The target was a bacterial tRNA pseudouridine synthase A, an enzyme that converts uridine to pseudouridine in tRNA. The site was a lysine-rich surface spanning a helix, a loop and the neighbouring strands.

Target sequence: MRFLISITYDGTNFKGFQKQVKLRTIQGEIEKVLKRINNNQEVDLIASGRTDALVHAKEQKAHFDLTIKIKTYKLKQALNSYLPKDIYVNKVCEVSNNFHARYNVKEKTYEYVINMGEYNPLERNYIYQYNKLLNIKKIKKALKYLIGEHDFKAFVSADEKRNNYVRIINKVKIKKCKNKLMITFTGNGFLKHMIRNIIGVIILISEGKKETSYMNEILNNQNKNHFNITAPAGGLYLKKVRYKEEK

Starting nanobody: QVQLVETGGGLVQTGGSLRLSCKASGRSIIDYTMGWFRQAPGKERDFVAKIYGSNGFTTYADSVKGRFTISRDNASNMVYLLMNNLKPEDTAVYYCAAENDVYDEDDPDDEDYYWGQGTQVTVSS

Predicted starting complex, target first:
Amino acid sequence: MRFLISITYDGTNFKGFQKQVKLRTIQGEIEKVLKRINNNQEVDLIASGRTDALVHAKEQKAHFDLTIKIKTYKLKQALNSYLPKDIYVNKVCEVSNNFHARYNVKEKTYEYVINMGEYNPLERNYIYQYNKLLNIKKIKKALKYLIGEHDFKAFVSADEKRNNYVRIINKVKIKKCKNKLMITFTGNGFLKHMIRNIIGVIILISEGKKETSYMNEILNNQNKNHFNITAPAGGLYLKKVRYKEEK
Amino acid sequence: QVQLVETGGGLVQTGGSLRLSCKASGRSIIDYTMGWFRQAPGKERDFVAKIYGSNGFTTYADSVKGRFTISRDNASNMVYLLMNNLKPEDTAVYYCAAENDVYDEDDPDDEDYYWGQGTQVTVSS
């Protein structure tokens, strides 16, 4: 019986999503609880995508298979009853055995949040404390280069190896609320550190250290990462995951 | 602001073909993600196809993939939709759109989309 869950988590006290030996991870905590529910039989949790250490999620999606029979509302209650307070299951659906939480993703949305105002220690794990004004006009111009299909190898962390670095960014939205800047990126998938490196580059451009065309130069270079800054993980949220037949 | 005018709609038989044209003025189409949307009677406006200004990459709705082709001519500031193997389900008003793909919600000069007036396509049985 295959289930799809929607998960919110505070990444602050985790070493990322992916299970690692002797490290506290989102996958590790959920799989412990799933095993307990599944008569102590191992359960593999397959997420729509991994999130790095300290990165948050408003809506992560993952599937798993259970050998026991349980109603979705009971499964949600059981999961939330046993999970630590920094993970919450918002929704549980039964899905076909052909459904795959990673391979069937149509679209992902990430949000990056930057404080342009005075330093706030209460928000330091959730909002990038940049604490200076950003040049929104320059940022918009720079982000324009990223729209569409590109090879994003230049924005990948040095330790990531893939056969294919081609991704699609369909849309970028910018919203300012008081002293906070929120930038959302919607596309078919994002590489490790990709958004945080993009934020690093727009910071350089906003400061006048690089021209707006520098973003395009990086895309055409195809060499991994020469950036002075990768933006903090705590400002990044996996906001939404959509599948082909979802809204 | 960019202004869009569609032409090329009409009545066509099932299995037939049409080519829609969109003339843009006021701004260059290279500055936008250009697209086609359609609205059948009593339905919401649905995505059909788009072509990115930055690199010419195209995407299609699943219902039209393999049958429809979006293209552009930057020199004439034109966007096209070649529609092959038309079906009655393709009957709709077709709108050309210029999408502001880096949208600043707080900028009063930004709109999310700029729309043409539409052109009717009717596919008879």

All structures and binding effects here were computed, not measured. Nanobody residues are numbered sequentially.

At the outset, CDR3 paired its backbone with target Val172 and Ile174 and set acidic side chains against nearby lysines. CDR2 lay over the target loop around Ile147.

## Trial 1: CDR2 and three acids

The F57W, E105D, D106E, D107F form was predicted to grip the target far less tightly. Binder Phe57 had rested against target Glu149 and Ile168, residues 105 and 106 had hydrogen-bonded to the target backbone, and Asp107 had paired with target Lys140. No reliable pose emerged to show which change mattered.

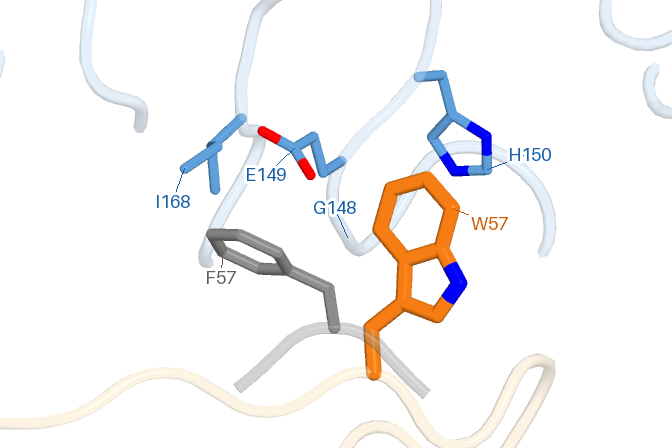
F57W near target Glu149 and Ile168, with the old side chain gray, the new orange and target residues blue. Dashes in these pictures mark polar contacts in a single prediction; a bond that most other predictions lack is treated as absent in the text.

## Trial 2: Positions 52 and 101

In this binder, Y52F with D101E boosted predicted binding. Without its hydroxyl, residue 52 gave up a hydrogen bond to target Asn170 and shifted from Ile147 and Gly148 to lie against Ile168 and Asn170, perhaps a better seat for a nonpolar ring. Binder Glu101 kept the aspartate's contacts, including the salt bridge to target Lys144. This design became the incumbent.

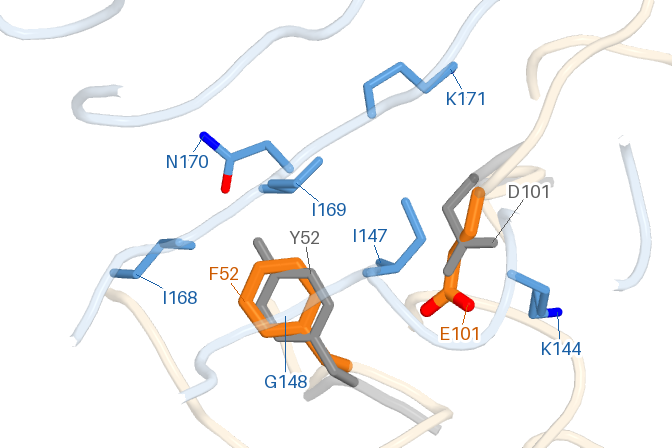
Y52F and D101E beside target Lys144, Ile147, Ile168 and Asn170.

## Trial 3: Positions 104 and 105

Upon D104Y and E105D, the modelled complex formed about as readily. Binder Tyr104 traded a salt bridge to target Lys140 for broader packing against Ile136, Lys140, Ile174 and Lys176. Binder Asp105 gained a hydrogen bond to the target Lys176 backbone, but binder Tyr103 and Asp106 lost contacts, possibly cancelling the gains. The incumbent stayed.

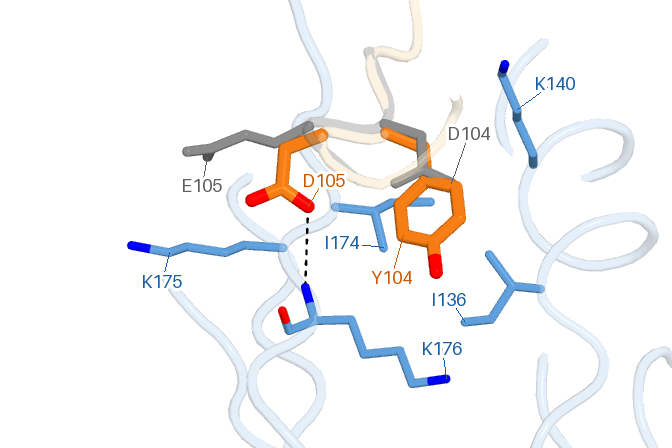
D104Y and E105D beside target Ile136, Lys140, Ile174 and Lys176.

## Trial 4: Positions 50 and 52

The K50Q, F52Y form was expected to hold the target much more loosely. Residue 50 only grazed target Asn170 either way, while binder Tyr52 regained its hydrogen bond there and widened its packing. These contacts did not explain the drop.

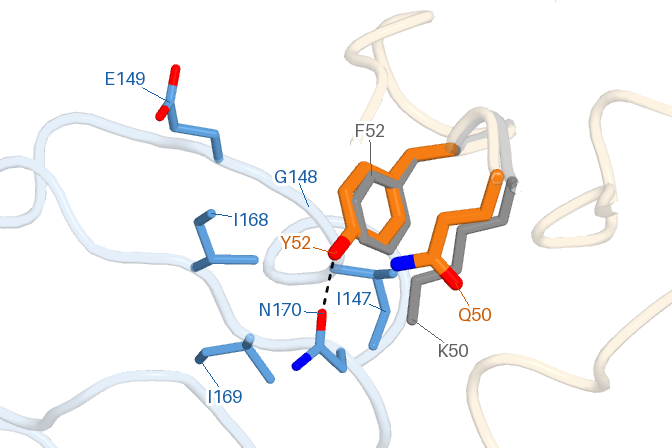
K50Q and F52Y near target Ile147, Ile168 and Asn170.

## Trial 5: CDR2 and CDR3

Together, T58K, N100P, D104Y and Y113E reduced computed binding. Binder Pro100 lost the backbone hydrogen bond to target Lys171, plausibly because proline constrains the chain and lacks an amide hydrogen. Binder Tyr104 again exchanged a salt bridge for packing, and residues 58 and 113 made no lasting contact.

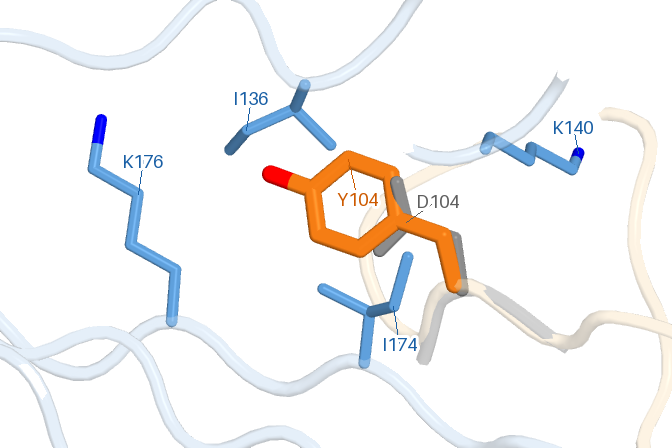
D104Y among target Ile136, Lys140, Ile174 and Lys176.

## Trial 6: Positions 31 and 104

Upon D31S and D104H, the complex was predicted to form less readily. Binder Ser31 lost the backbone hydrogen bond to target Lys144. Histidine at 104 reached target Ile136 and Ile174, but neither it nor binder Asp107 now bridged to target Lys140, a loss the packing may not have repaid.

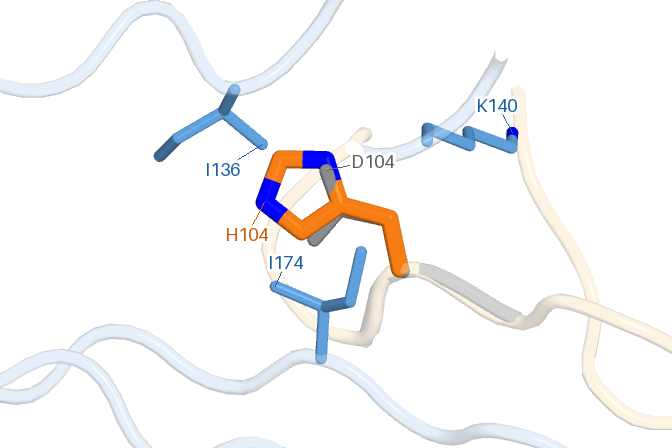
D104H beside target Ile136, Lys140 and Ile174.

## Trial 7: Two rings and two acids

The F52L, Y103Q, E105R, D112Y form had a far weaker predicted grip and could not be placed reliably. Binder Phe52 and Tyr103 had supplied aromatic packing, while Glu105 lay against target Lys175 and binder Asp112 bridged target Lys171 and Lys173. Removing acids and adding arginine among these lysines probably spoiled the charge match.

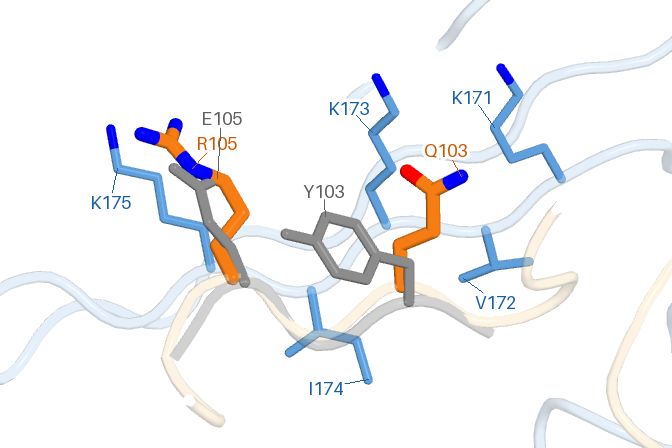
Y103Q and E105R along target Lys171 to Lys175.

## Trial 8: Positions 33 and 107

T33V with D107Y sharply reduced modelled binding, leaving no trustworthy pose. Binder Thr33 had made no persistent contact, whereas Asp107 had paired with target Lys140. That made the acid the likelier culprit, though a structural role for the threonine remained possible.

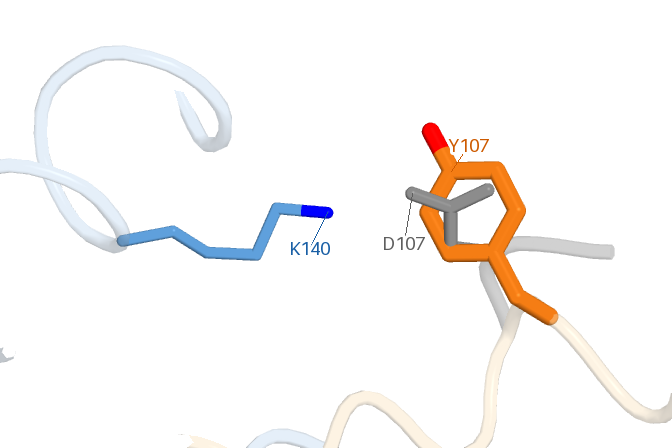
D107Y beside target Lys140.

## Trial 9: Positions 52 and 112

Upon F52S and D112W, the computed complex formed far less readily, and its geometry was uncertain. Serine presumably could not replace the ring against target Ile168 and Asn170, and tryptophan offered no charge to target Lys171 and Lys173.

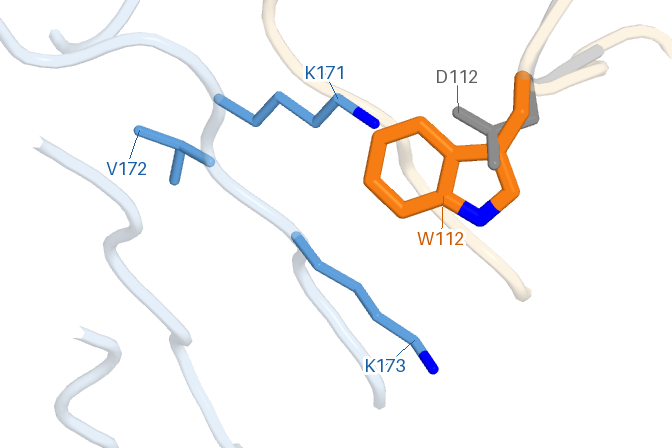
D112W beside target Lys171, Val172 and Lys173.

## Trial 10: Along CDR3

The E99D, D104Y, E105D, Y113E form was predicted to grip more tightly and became the incumbent. Binder Asp99 kept the salt bridge to target Lys171, to which binder Asp112 added a backbone hydrogen bond. Binder Tyr104 left target Lys140 for Ile136, Ile174 and Lys176, and binder Asp105 bonded to the backbone of that last lysine.

Since D104Y and E105D had been roughly neutral in trial 3, E99D, Y113E or both apparently tipped the balance. Binder Glu113 had no stable partner, although its charge may have suited this basic surface.

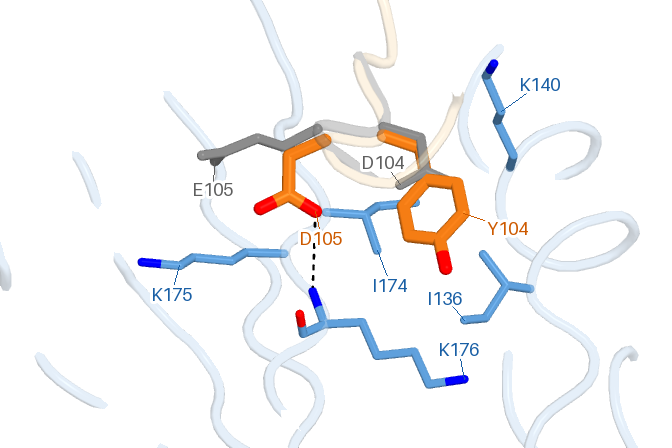
D104Y and E105D near target Ile136, Ile174, Lys175 and Lys176.

## Trial 11: Positions 57 and 105

In this binder, F57V with D105I lowered predicted binding. Valine seemed too short to replace the ring against target Glu149 and Ile168. Binder Ile105 preserved backbone pairing with target Ile174 but ceded the hydrogen bond with target Lys176 to binder Asp106.

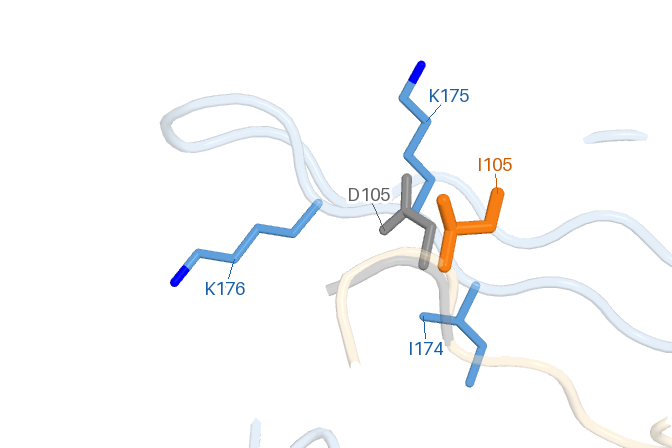
D105I alongside target Ile174, Lys175 and Lys176.

## Trial 12: Positions 104 and 112

Upon Y104Q and D112A, the modelled complex formed less readily. Of the tyrosine's partners, glutamine retained only target Ile136, and alanine lost the salt bridges to target Lys171 and Lys173. Binder Asn100, Asp105 and Asp107 also lost polar contacts, suggesting a wider disturbance of the loop.

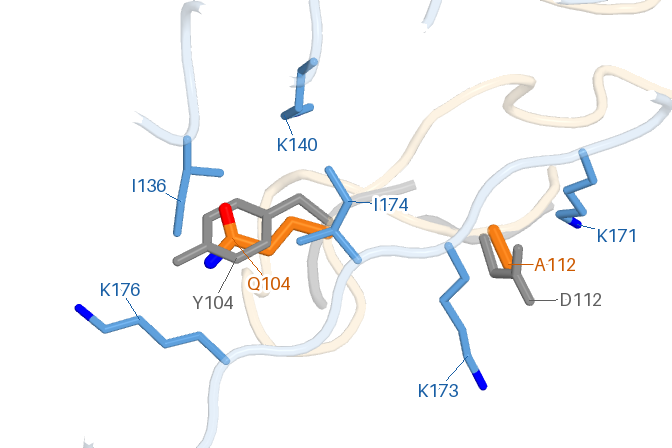
Y104Q and D112A with target Ile136, Lys171, Lys173 and Ile174.

## Trial 13: Positions 52 and 103

The F52Y, Y103K form was expected to grip far less tightly. Binder Tyr52 hydrogen-bonded to target Asn170 but left Ile168. Binder Lys103 kept its backbone pairing yet lost the packing against target Lys173, which probably repelled it. Both returns to tyrosine at 52 had fared badly, but neither was tested alone.

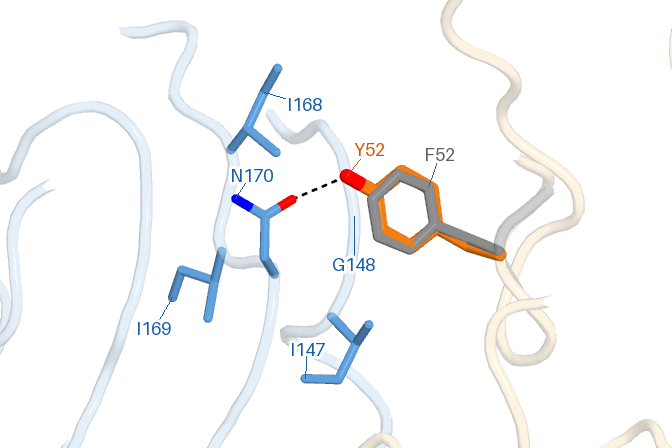
F52Y near target Ile147, Gly148, Ile168 and Asn170.

## Trial 14: Positions 55 and 112

N55F with D112E weakened computed binding. Binder Phe55 lost the asparagine's hydrogen bond to the target Glu149 backbone and found no replacement, and binder Phe52 slipped off target Ile147. Glutamate at 112 kept the salt bridges but not the backbone hydrogen bond to target Lys171, so either substitution could have been responsible.

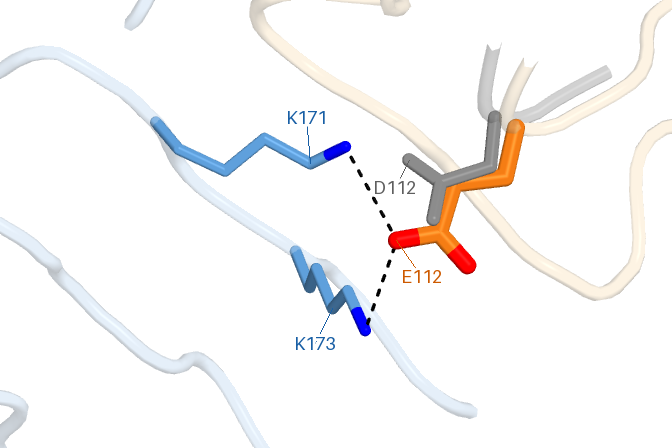
D112E beside target Lys171 and Lys173.

## Trial 15: Positions 101 and 104

Upon E101P and Y104L, the complex was predicted to form much less readily. Proline preserved the contacts with target Ile147 and Val172, but leucine reached only Ile174, abandoning Ile136 and Lys176. Binder Asp105 and Asp112 lost hydrogen bonds, and Asp110 replaced Asp107 opposite target Lys140. Reduced packing and a strained loop may both have contributed.

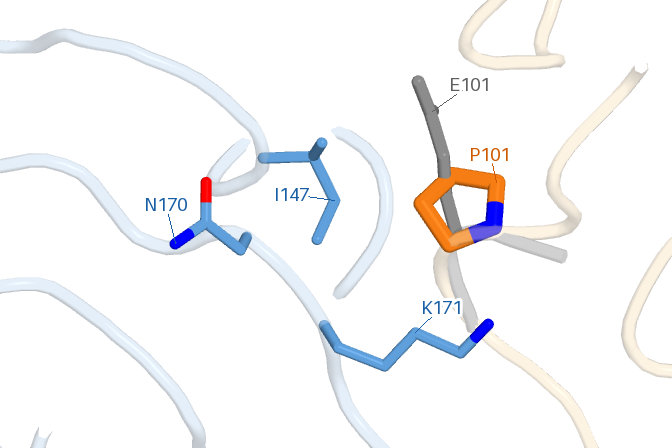
E101P near target Ile147, Asn170 and Lys171.

## Trial 16: An amide and three acids

The N55A, D99G, E101F, D105K form had a far weaker computed grip, with no dependable pose. The side chains that had bonded to target Glu149 and Lys171 were gone, and both strand-pairing residues changed here had lost their negative charge. A more positive CDR3 likely suited the target's lysines poorly.

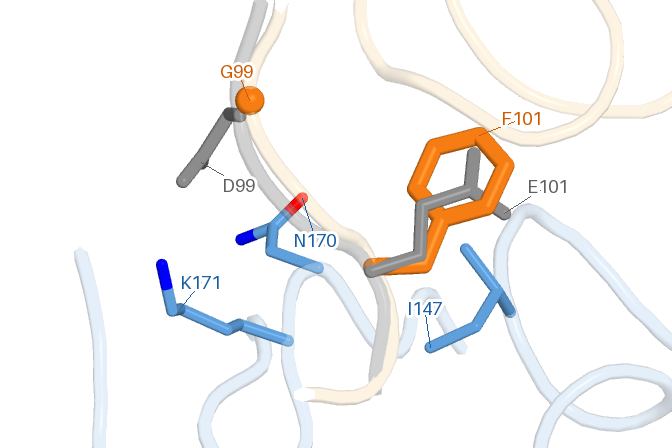
D99G and E101F near target Ile147, Asn170 and Lys171.

## Trial 17: Positions 54 and 108

In this binder, S54G with P108E boosted predicted binding, and both were kept. Binder Gly54 lost the serine's hydrogen bond to the target Ile147 backbone, and residue 108 had no consistent contact before or after. The contacts did not account for the gain; backbone freedom or added negative charge might have.

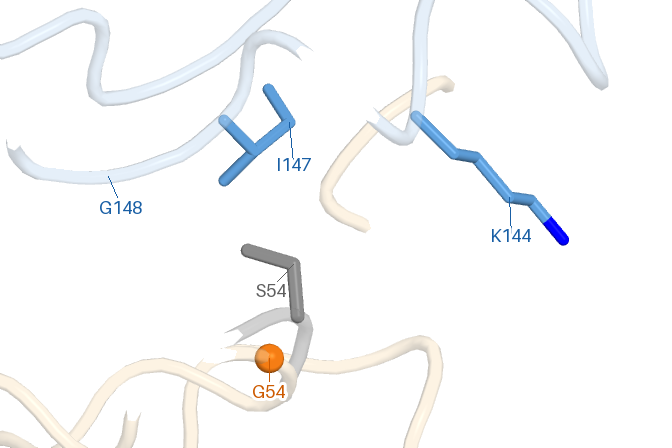
S54G near target Lys144, Ile147 and Gly148.

## The resulting design

This last incumbent was the best overall, predicted to bind far better than the start and with a confidently modelled interface. It carried Y52F, S54G, E99D, D101E, D104Y, E105D, P108E and Y113E.

Final sequence: QVQLVETGGGLVQTGGSLRLSCKASGRSIIDYTMGWFRQAPGKERDFVAKIFGGNGFTTYADSVKGRFTISRDNASNMVYLLMNNLKPEDTAVYYCAADNEVYYDDDEDDEDEYWGQGTQVTVSS

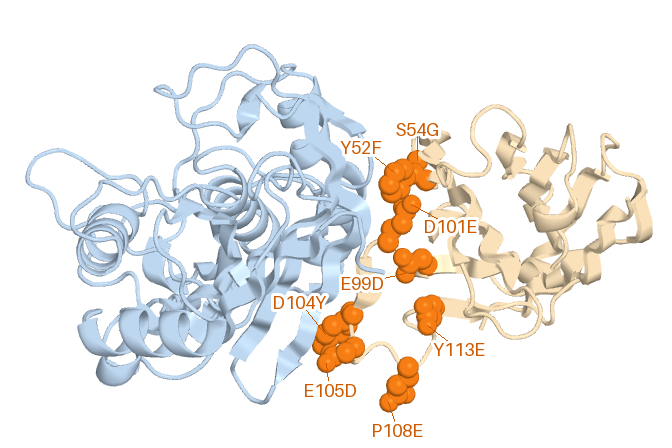
The final complex, with the target pale blue, the binder pale orange and side chains changed from the start as orange spheres.

## What the target wants

The predictions favored a CDR3 whose backbone at 101, 103 and 105 paired with target Val172 and Ile174, surrounded by acids: binder Asp99 and Asp112 for target Lys171, the latter also reaching Lys173, and binder Asp107 for target Lys140. Framework Asp46 and Asp62 added salt bridges to target Lys247 and Lys244, respectively.

For packing, they favored binder Val102 against the target helix, tyrosine retained at 103 and, in the right company, Tyr104 across target Ile136 and Ile174. In CDR2, the preference was for phenylalanines at 52 and 57 around target Ile168, with binder Asn55 bonding to the target backbone.

They disfavored adding positive charge to CDR3, removing the acids at 107 or 112, shrinking the aromatic residues and placing proline at 100 or 101. Because every trial combined substitutions, these preferences were firmer as a pattern than for any single residue.